Scientist: The target is a DnaD family protein from an unclassified Spiroplasma, possibly just one domain of it.

Target sequence: MFELLQRGLVSHSSLLINYYSAIGMNENQLVIALIVLKHSNGNNRVFTPKDFGQYMSISESNIDQEISDLAEKNLIKVNFKTNVILISPMMKKIISHIEAERTVYKDDIQYKFVQEYLNIKLTEREIGILNSYVESGVSRPKMNDLMKTSECDDFASLITVLKNAKSELKKVFTKYDWNA

Starting minibinder: SEAEEAALAGMSPEEFEELLELLTAMVEHMFEQAEEMEGMGSESAEELREMAEYLSVLVELAERYRNEGDIERRRRVLARAKRAGKRYLKRFL

Structure prediction before any mutation:
């Protein structure tokens, strides 16, 4: 994620809008960050409270306080002599937050229903195989239903059932002659 | 393409309704599949959702042109829908 963001392959503004509150920023601080982002076409852009004041409805004194609060929270880097503001610290914190959320959901719930029913611990390789069936259109709810209906008792028997289910799913849509 | 449109020119009302039902079911499945892929963080989920949205629009247009009796536009939209359906089958299924 961070490398993609640095290369411009993921929108900074989309990440800010979706996650600013989760990392402790308020709406005025969001607007400050968006202004820095929009006007950072040259890395040496100077930013003073007056520069922000032309776009914001709050006073220059309030803007200065918000910038100081962001710096105190380690969400920006500010050179007060040159007034250069960098927002990379907040972007890193947003990415860390996203990665932590994804890791927790994947580890805790992704295939717990399989592990419990078969009374096994899935390896990384086995999780990858199950992921491939989900990406091929065999949903986890369907996987759970098939596993129980077929009374699977090990991983190999589950994979046999999933392979058949994938084949049958494809047959539903290929009974029609798409080349006619 | 004109070849695909010509192939659909002789489609009976029954054949049209069968294809339309199939495409509708496909769209529903595509959205369900995209949702599952989003939940697991798949990089391909956005592509599938965009394909589902595109095919959904084509199905809606085909229904509209059927209701209006515009057989020519219905045929053109359906040809595009078949092409999109083929792409889904090759890419995601």
């Amino acid at each position: 994620m961070f490398e993609l963001l640095q290369r411009g392959l993921v929108s900074h503004s989309s990440l800010l809008i979706n996650y600013y509150s989760a990392i402790g920023m308020n709406e005025n601080q969001l607007v400050i960050a968006l202004i820095v982002l929009k006007h950072s076409n040259g890395n040496n852009r100077v930013f003073t409270p007056k520069d922000f004041g032309q776009y914001m409805s709050i006073s220059e004194s309030n803007i200065d306080q918000e910038i100081s609060d962001l710096a105190e929270k380690n969400l920006i880097k500010v050179n007060f002599k040159t007034n250069v503001i960098l927002i990379s610290p907040m972007m890193k914190k947003i990415i860390s937050h996203i990665e932590a959320e994804r890791t927790v959901y994947k580890d805790d719930i992704q295939y717990k229903f399989v592990q419990e029913y078969l009374n096994i611990k899935l390896t990384e390789r086995e999780i990858g195989i199950l992921n491939s069936y989900v990406e091929s259109g065999v949903s986890r709810p369907k996987m759970n239903d098939l596993m129980k209906t077929s009374e699977c008792d090990d991983f190999a028997s589950l994979i046999t059932v999933l392979k058949n289910a994938k084949s049958e799913l494809k047959k539903v849509f290929t009974k029609y002659d798409w080349n006619a | 393409s004109e070849a695909e449109e010509a192939a659909l020119a002789g489609m009976s009302p029954e054949e049209f309704e069968e294809l339309l039902e199939l495409l509708t079911a496909m769209v529903e499945h595509m959205f369900e599949q995209a949702e599952e892929m989003e939940g697991m963080g798949s990089e391909s989920a956005e592509e599938l959702r965009e394909m589902a949205e595109y095919l959904s629009v084509l199905v809606e247009l085909a229904e509209r042109y059927r209701n209006e009796g515009d057989i020519e536009r219905r045929r053109r939209v359906l040809a595009r829908a078949k092409r999109a359906g083929k792409r889904y089958l090759k890419r995601f299924l």

Colleague: Every structure and outcome here is a computed prediction, with no lab measurement behind it.

Scientist: Would E36->Y with M40->F hurt the binder's grip on the target?

Colleague: Yes, predicted binding falls sharply, with no reliable docked arrangement. In the starting binder's helix 2, E36 forms a salt bridge and backbone hydrogen bonds with target R140, while M40 lies against target N131, V134 and E135. Lost charge or aromatic bulk could be responsible.

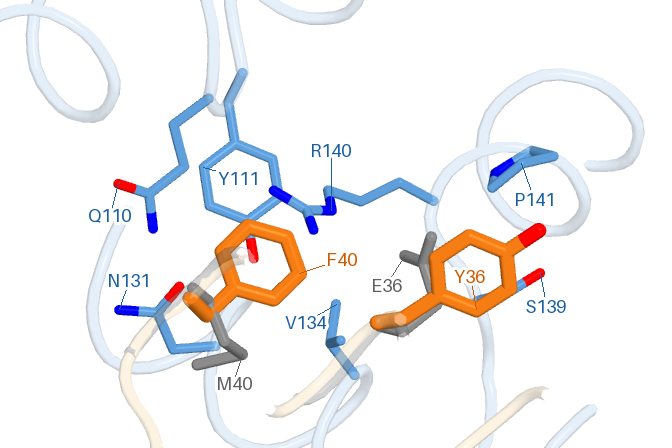
E36->Y and M40->F overlaid on the earlier pose near target V134 and R140, with old side chains gray, new ones orange and target residues blue. Only one of the repeated predictions is pictured each time, with dashes for its possible hydrogen bonds; only those that persist from model to model count as bonds in the text.

Scientist: Up, down or flat: how does E35->R in helix 2 affect binding?

Colleague: Up, in the prediction, making this the current lead. E35 has no steady contact, and the arginine sits near target R102, a like charge that hardly explains a gain. The benefit may be indirect, since binder E32 now hydrogen-bonds to target S139.

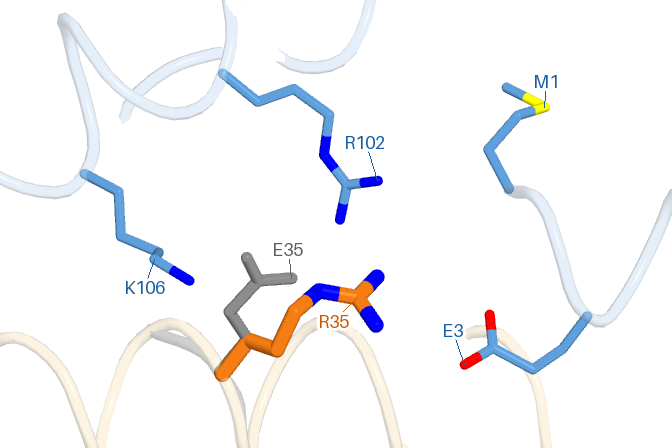
E35->R near target R102 and K106.

Scientist: Is binding lower or higher after K86->L and L89->F?

Colleague: Predicted to be much lower, with no dependable pose. Both sit in helix 4, where K86 rests on target W178 and L89 on target F173 and W178. Extra hydrophobicity may not help if the shapes fit poorly.

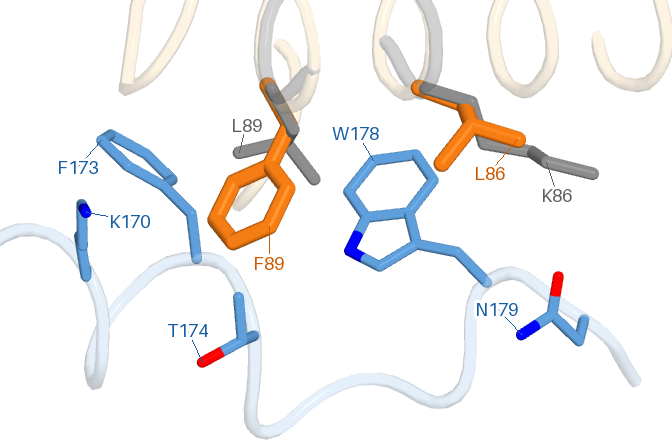
K86->L and L89->F beside target F173 and W178.

Scientist: Does the binder bind better with E28->K and F92->M?

Colleague: No, it is predicted to bind worse. In helix 2, E28 touches target L4, which the lysine doesn't. Position 92 in helix 4 only grazes the target either way, but binder L93 loses target F173. Either edit could be at fault.

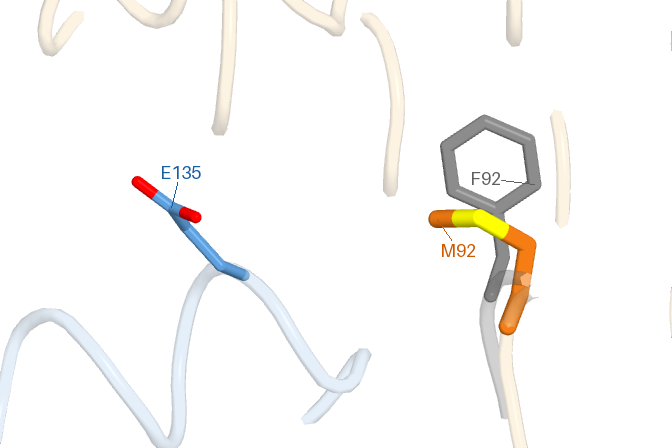
F92->M near target E135.

Scientist: Would K86->T alone weaken the grip?

Colleague: Yes, modelled binding weakens, despite a new salt bridge from binder E32 to target R102. Threonine scarcely reaches target W178, suggesting that lysine's long carbon chain is useful for covering that ring.

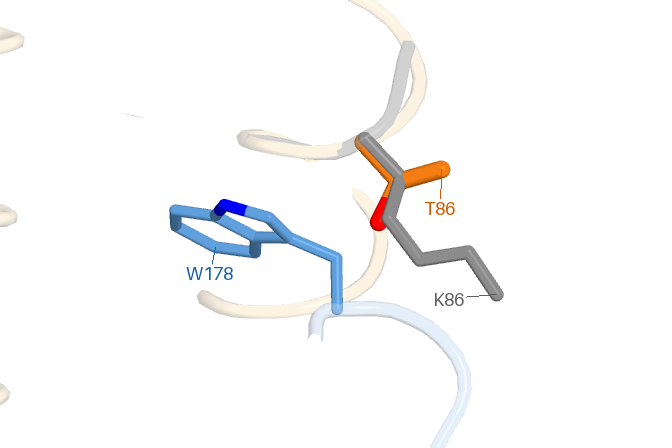
K86->T beside target W178.

Scientist: Up, down or flat for Q33->H with L93->V?

Colleague: Down, as predicted. In helix 2, histidine keeps glutamine's hydrogen bond to the target E135 backbone and adds one to G137. But at the binder's end, the shorter valine trades target F173 for K170, and binder M37 loses target E135. Lost packing may outweigh the added bond.

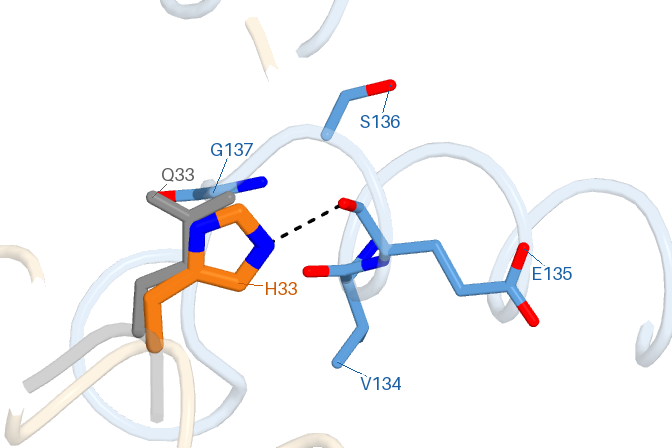
Q33->H beside target E135, S136 and G137.

Scientist: Is binding lower or higher after L89->E?

Colleague: Far lower in the model, which finds no convincing pose. Leucine lies against target F173 and W178, and burying a charge against those rings is probably costly.

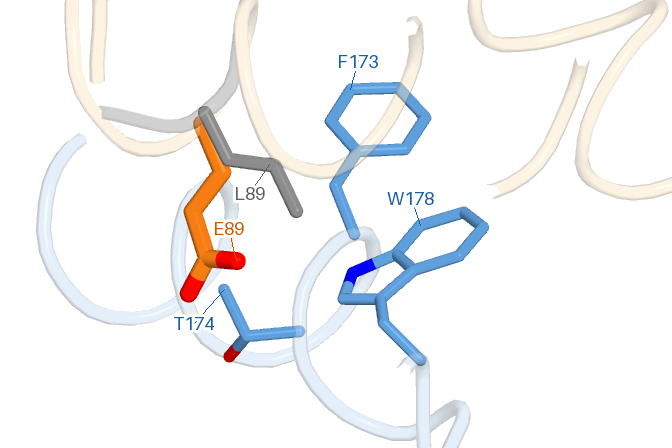
L89->E beside target F173 and W178.

Scientist: Does it bind better with R35->E and E36->A?

Colleague: No, the prediction is far worse, without a trustworthy pose. R35->E merely restores the starting residue, which docks, so E36->A is the likely cause. Alanine cannot form the salt bridge with target R140, and neither can the tyrosine seen earlier.

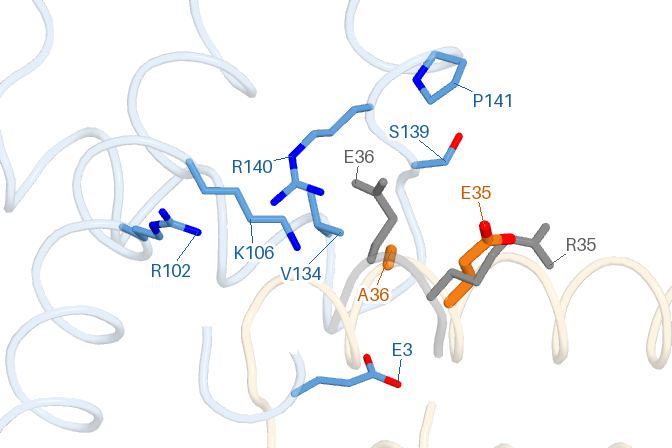
R35->E and E36->A near target R102, S139 and R140.

Scientist: Would S42->Y, in the loop after helix 2, hurt binding?

Colleague: Yes, it is expected to weaken it. Tyrosine leans on target E135, which serine only brushes, but binder M40 loses that residue and binder E36 loses a backbone hydrogen bond to target R140. The ring may displace its neighbors.

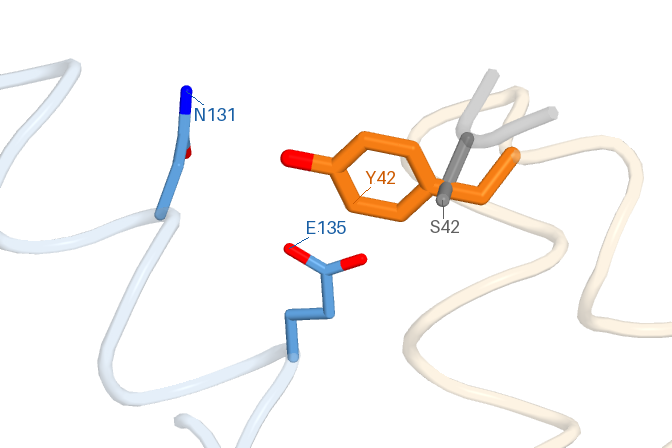
S42->Y near target N131 and E135.

Scientist: Up, down or flat for K82->F in helix 4?

Colleague: Steeply down in the prediction, with no reliable pose. Lysine lies along target Y176 and W178 while hydrogen-bonding to Y176 and the A180 backbone. Phenylalanine offers packing but no hydrogen bonds, so this site seems to favor both together.

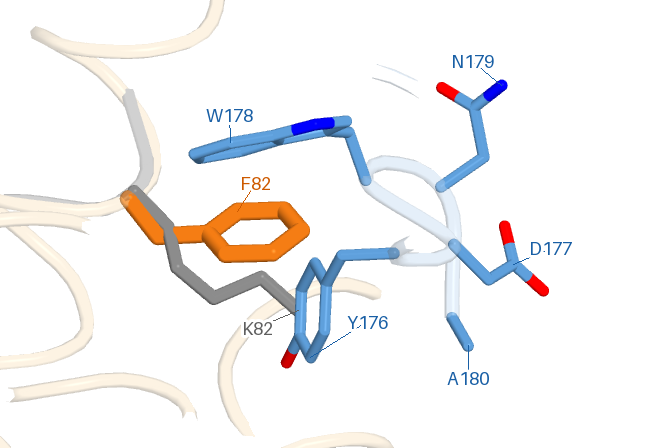
K82->F near target Y176, W178 and A180.

Scientist: Is binding lower or higher after A25->L and M40->I?

Colleague: Predicted to be higher, so both edits enter the current lead. In helix 2, leucine settles on target F173, which alanine hardly reaches. Isoleucine keeps target N131 and V134, exchanging E135 for I109 and R140. Binder E32 loses target S139, but better hydrophobic packing plausibly compensates. Neither edit can take sole credit.

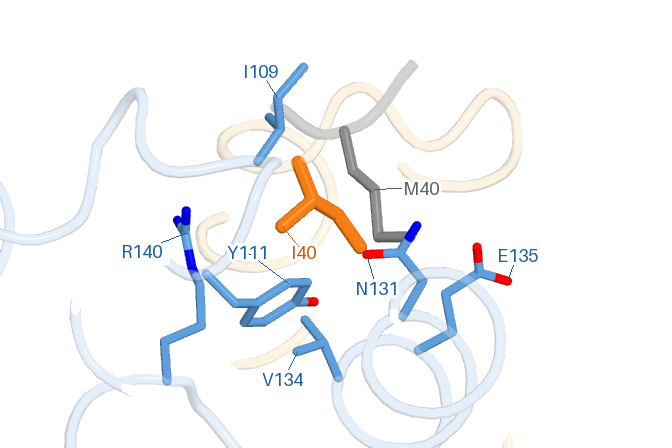
M40->I among target I109, N131, V134 and R140.

Scientist: Does it bind better with Q33->E and R49->N?

Colleague: No, much worse by the prediction. Position 49, in helix 3, has no steady contact before or after. Glutamate at 33 loses the hydrogen bond to the target E135 backbone, and binder L93 loses target L169. I suspect Q33->E, since a carboxylate cannot donate that bond, though the edits come together.

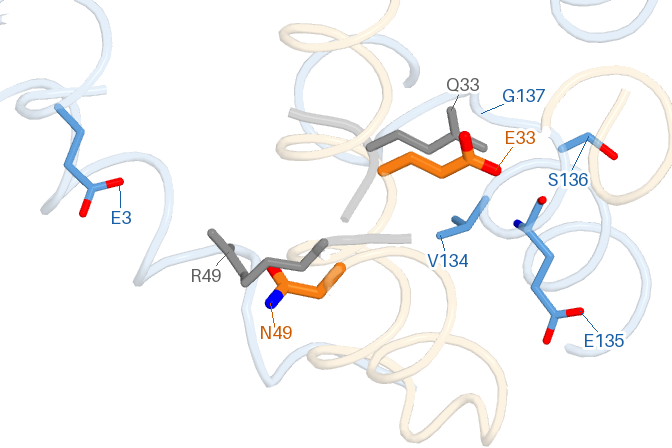
Q33->E and R49->N, with target E3, E135 and G137.

Scientist: Would H29->Q with K82->D hurt the grip?

Colleague: Yes, computed binding drops. In helix 2, glutamine keeps histidine's packing on target L169 and F173 and hydrogen-bonds to the G137 backbone. Aspartate keeps target W178 but loses Y176 and the bond to A180, and binder L19 also leaves Y176. That points toward losing the lysine, without proving it.

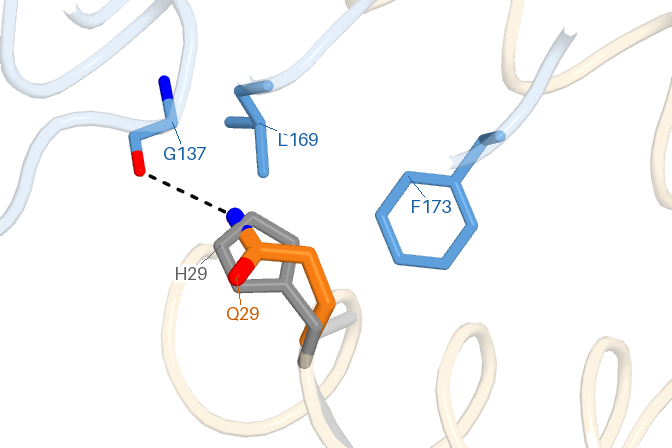
H29->Q beside target G137, L169 and F173.

Scientist: Up, down or flat for G39->Y in helix 2?

Colleague: Flat, in the model, so the current lead stays. Glycine only skims target D107, I109 and R140. Tyrosine rests on R140, but binder I40 loses that contact, so the changes may cancel.

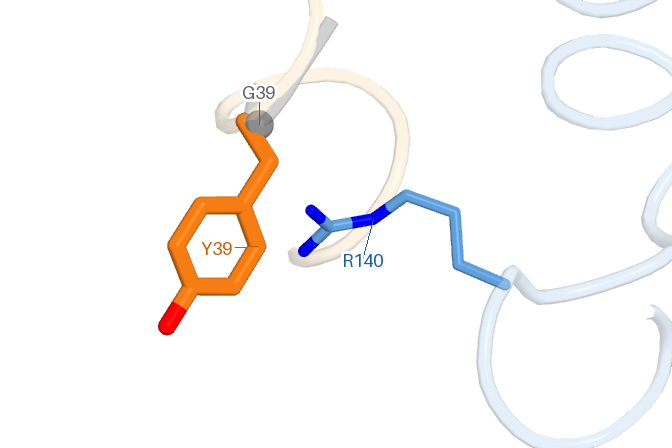
G39->Y beside target R140.

Scientist: Is binding lower or higher after I40->A?

Colleague: Much lower, the model predicts. Isoleucine fits against target I109, N131, V134 and R140, whereas alanine makes only glancing contact. A new salt bridge from binder E38 to target R102 doesn't rescue it, so filling this patch appears important.

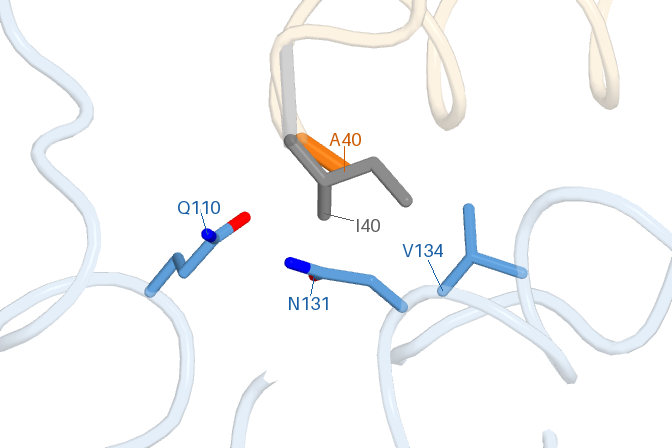
I40->A near target Q110, N131 and V134.

Scientist: Does it bind better with A3->P and G39->D?

Colleague: Yes, it is predicted to bind better, and both edits join the current lead. Aspartate forms a salt bridge with target R140 alongside binder E36, and binder L93 gains target K170. Position 3, in helix 1, has no steady contact either way. The charge pairing is the likelier explanation, though it isn't isolated.

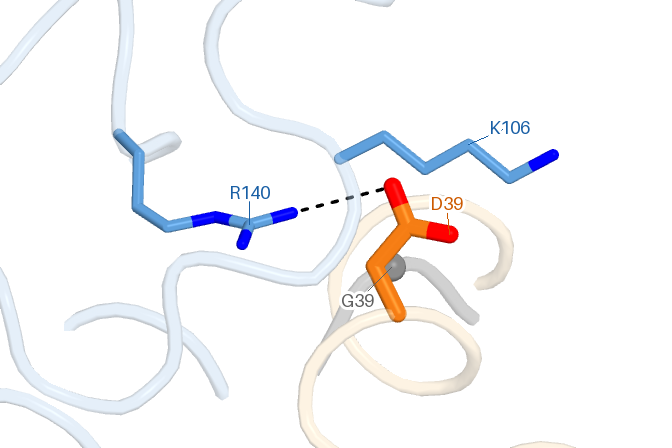
G39->D near target K106 and R140.

Scientist: Would M51->L in helix 3 hurt binding?

Colleague: No, predicted binding holds steady, and the edit isn't kept. Neither residue has a steady target contact. Elsewhere, binder H29 gains a hydrogen bond to target G137, while binder L19 and L93 lose some packing.

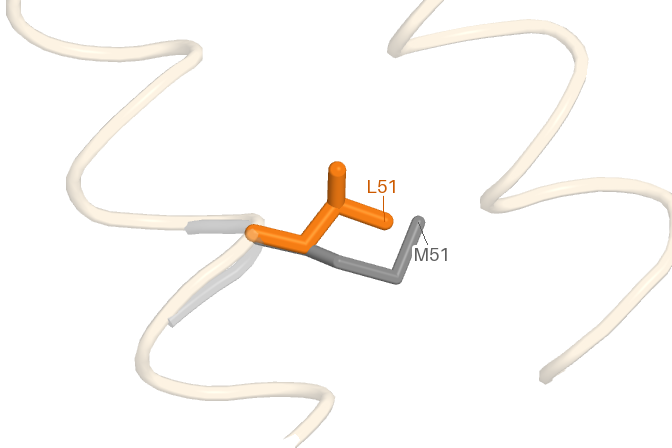
M51->L, with no target residue close enough to draw.

Scientist: Up, down or flat for A7->L in helix 1?

Colleague: Predicted flat, leaving the current lead unchanged. Alanine just brushes target A180, and leucine finds no steady partner, so the position seems peripheral. Binder L93 loses target K170 with little apparent effect.

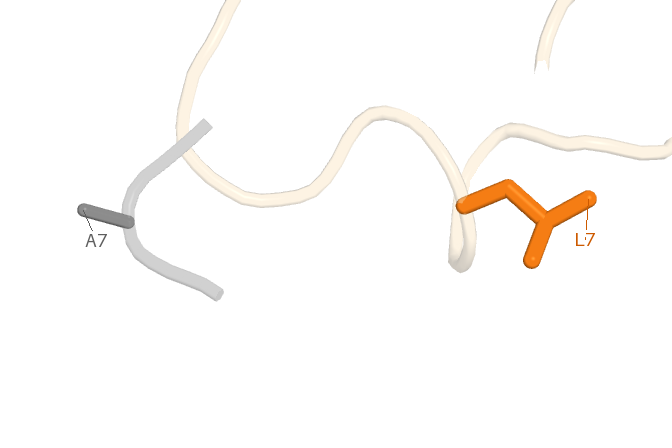
A7->L, with no target residue close enough to draw.

Scientist: Which design comes out best overall?

Colleague: The one carrying A3->P, A25->L, E35->R, G39->D and M40->I. It is predicted to bind far better than the start, with a confidently modelled interface.

Final sequence: SEPEEAALAGMSPEEFEELLELLTLMVEHMFEQAREMEDIGSESAEELREMAEYLSVLVELAERYRNEGDIERRRRVLARAKRAGKRYLKRFL

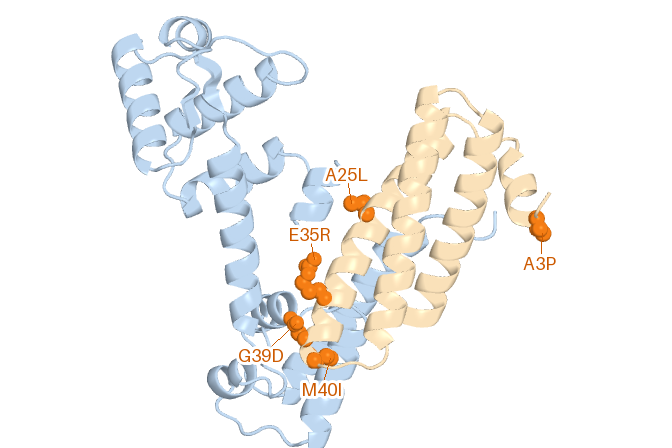
The final complex, with the target pale blue, the binder pale orange and side chains that differ from the start as orange spheres.

Scientist: What does this target want from a binder?

Colleague: The predictions favor nonpolar cover for target F173, Y176 and W178, supplied by binder L19, L22, L23, L25, M26, L89 and L93. Lysines suit binder positions 82 and 86, where long chains lie on W178, and K82 also bonds to the target backbone.

Along helix 2, they favor a hydrogen-bond donor at 33 for the target E135 backbone, acids at 36 and probably 39 for target R140, and a substantial aliphatic residue at 40 against target V134. Arginine at 35 is preferred to glutamate, for unclear reasons.

They disfavor charge at binder position 89, replacing E36 or K82, shortening the side chains at 40 or 86, and tyrosine at 42. Added aromatic bulk brings no predicted gain wherever it appears.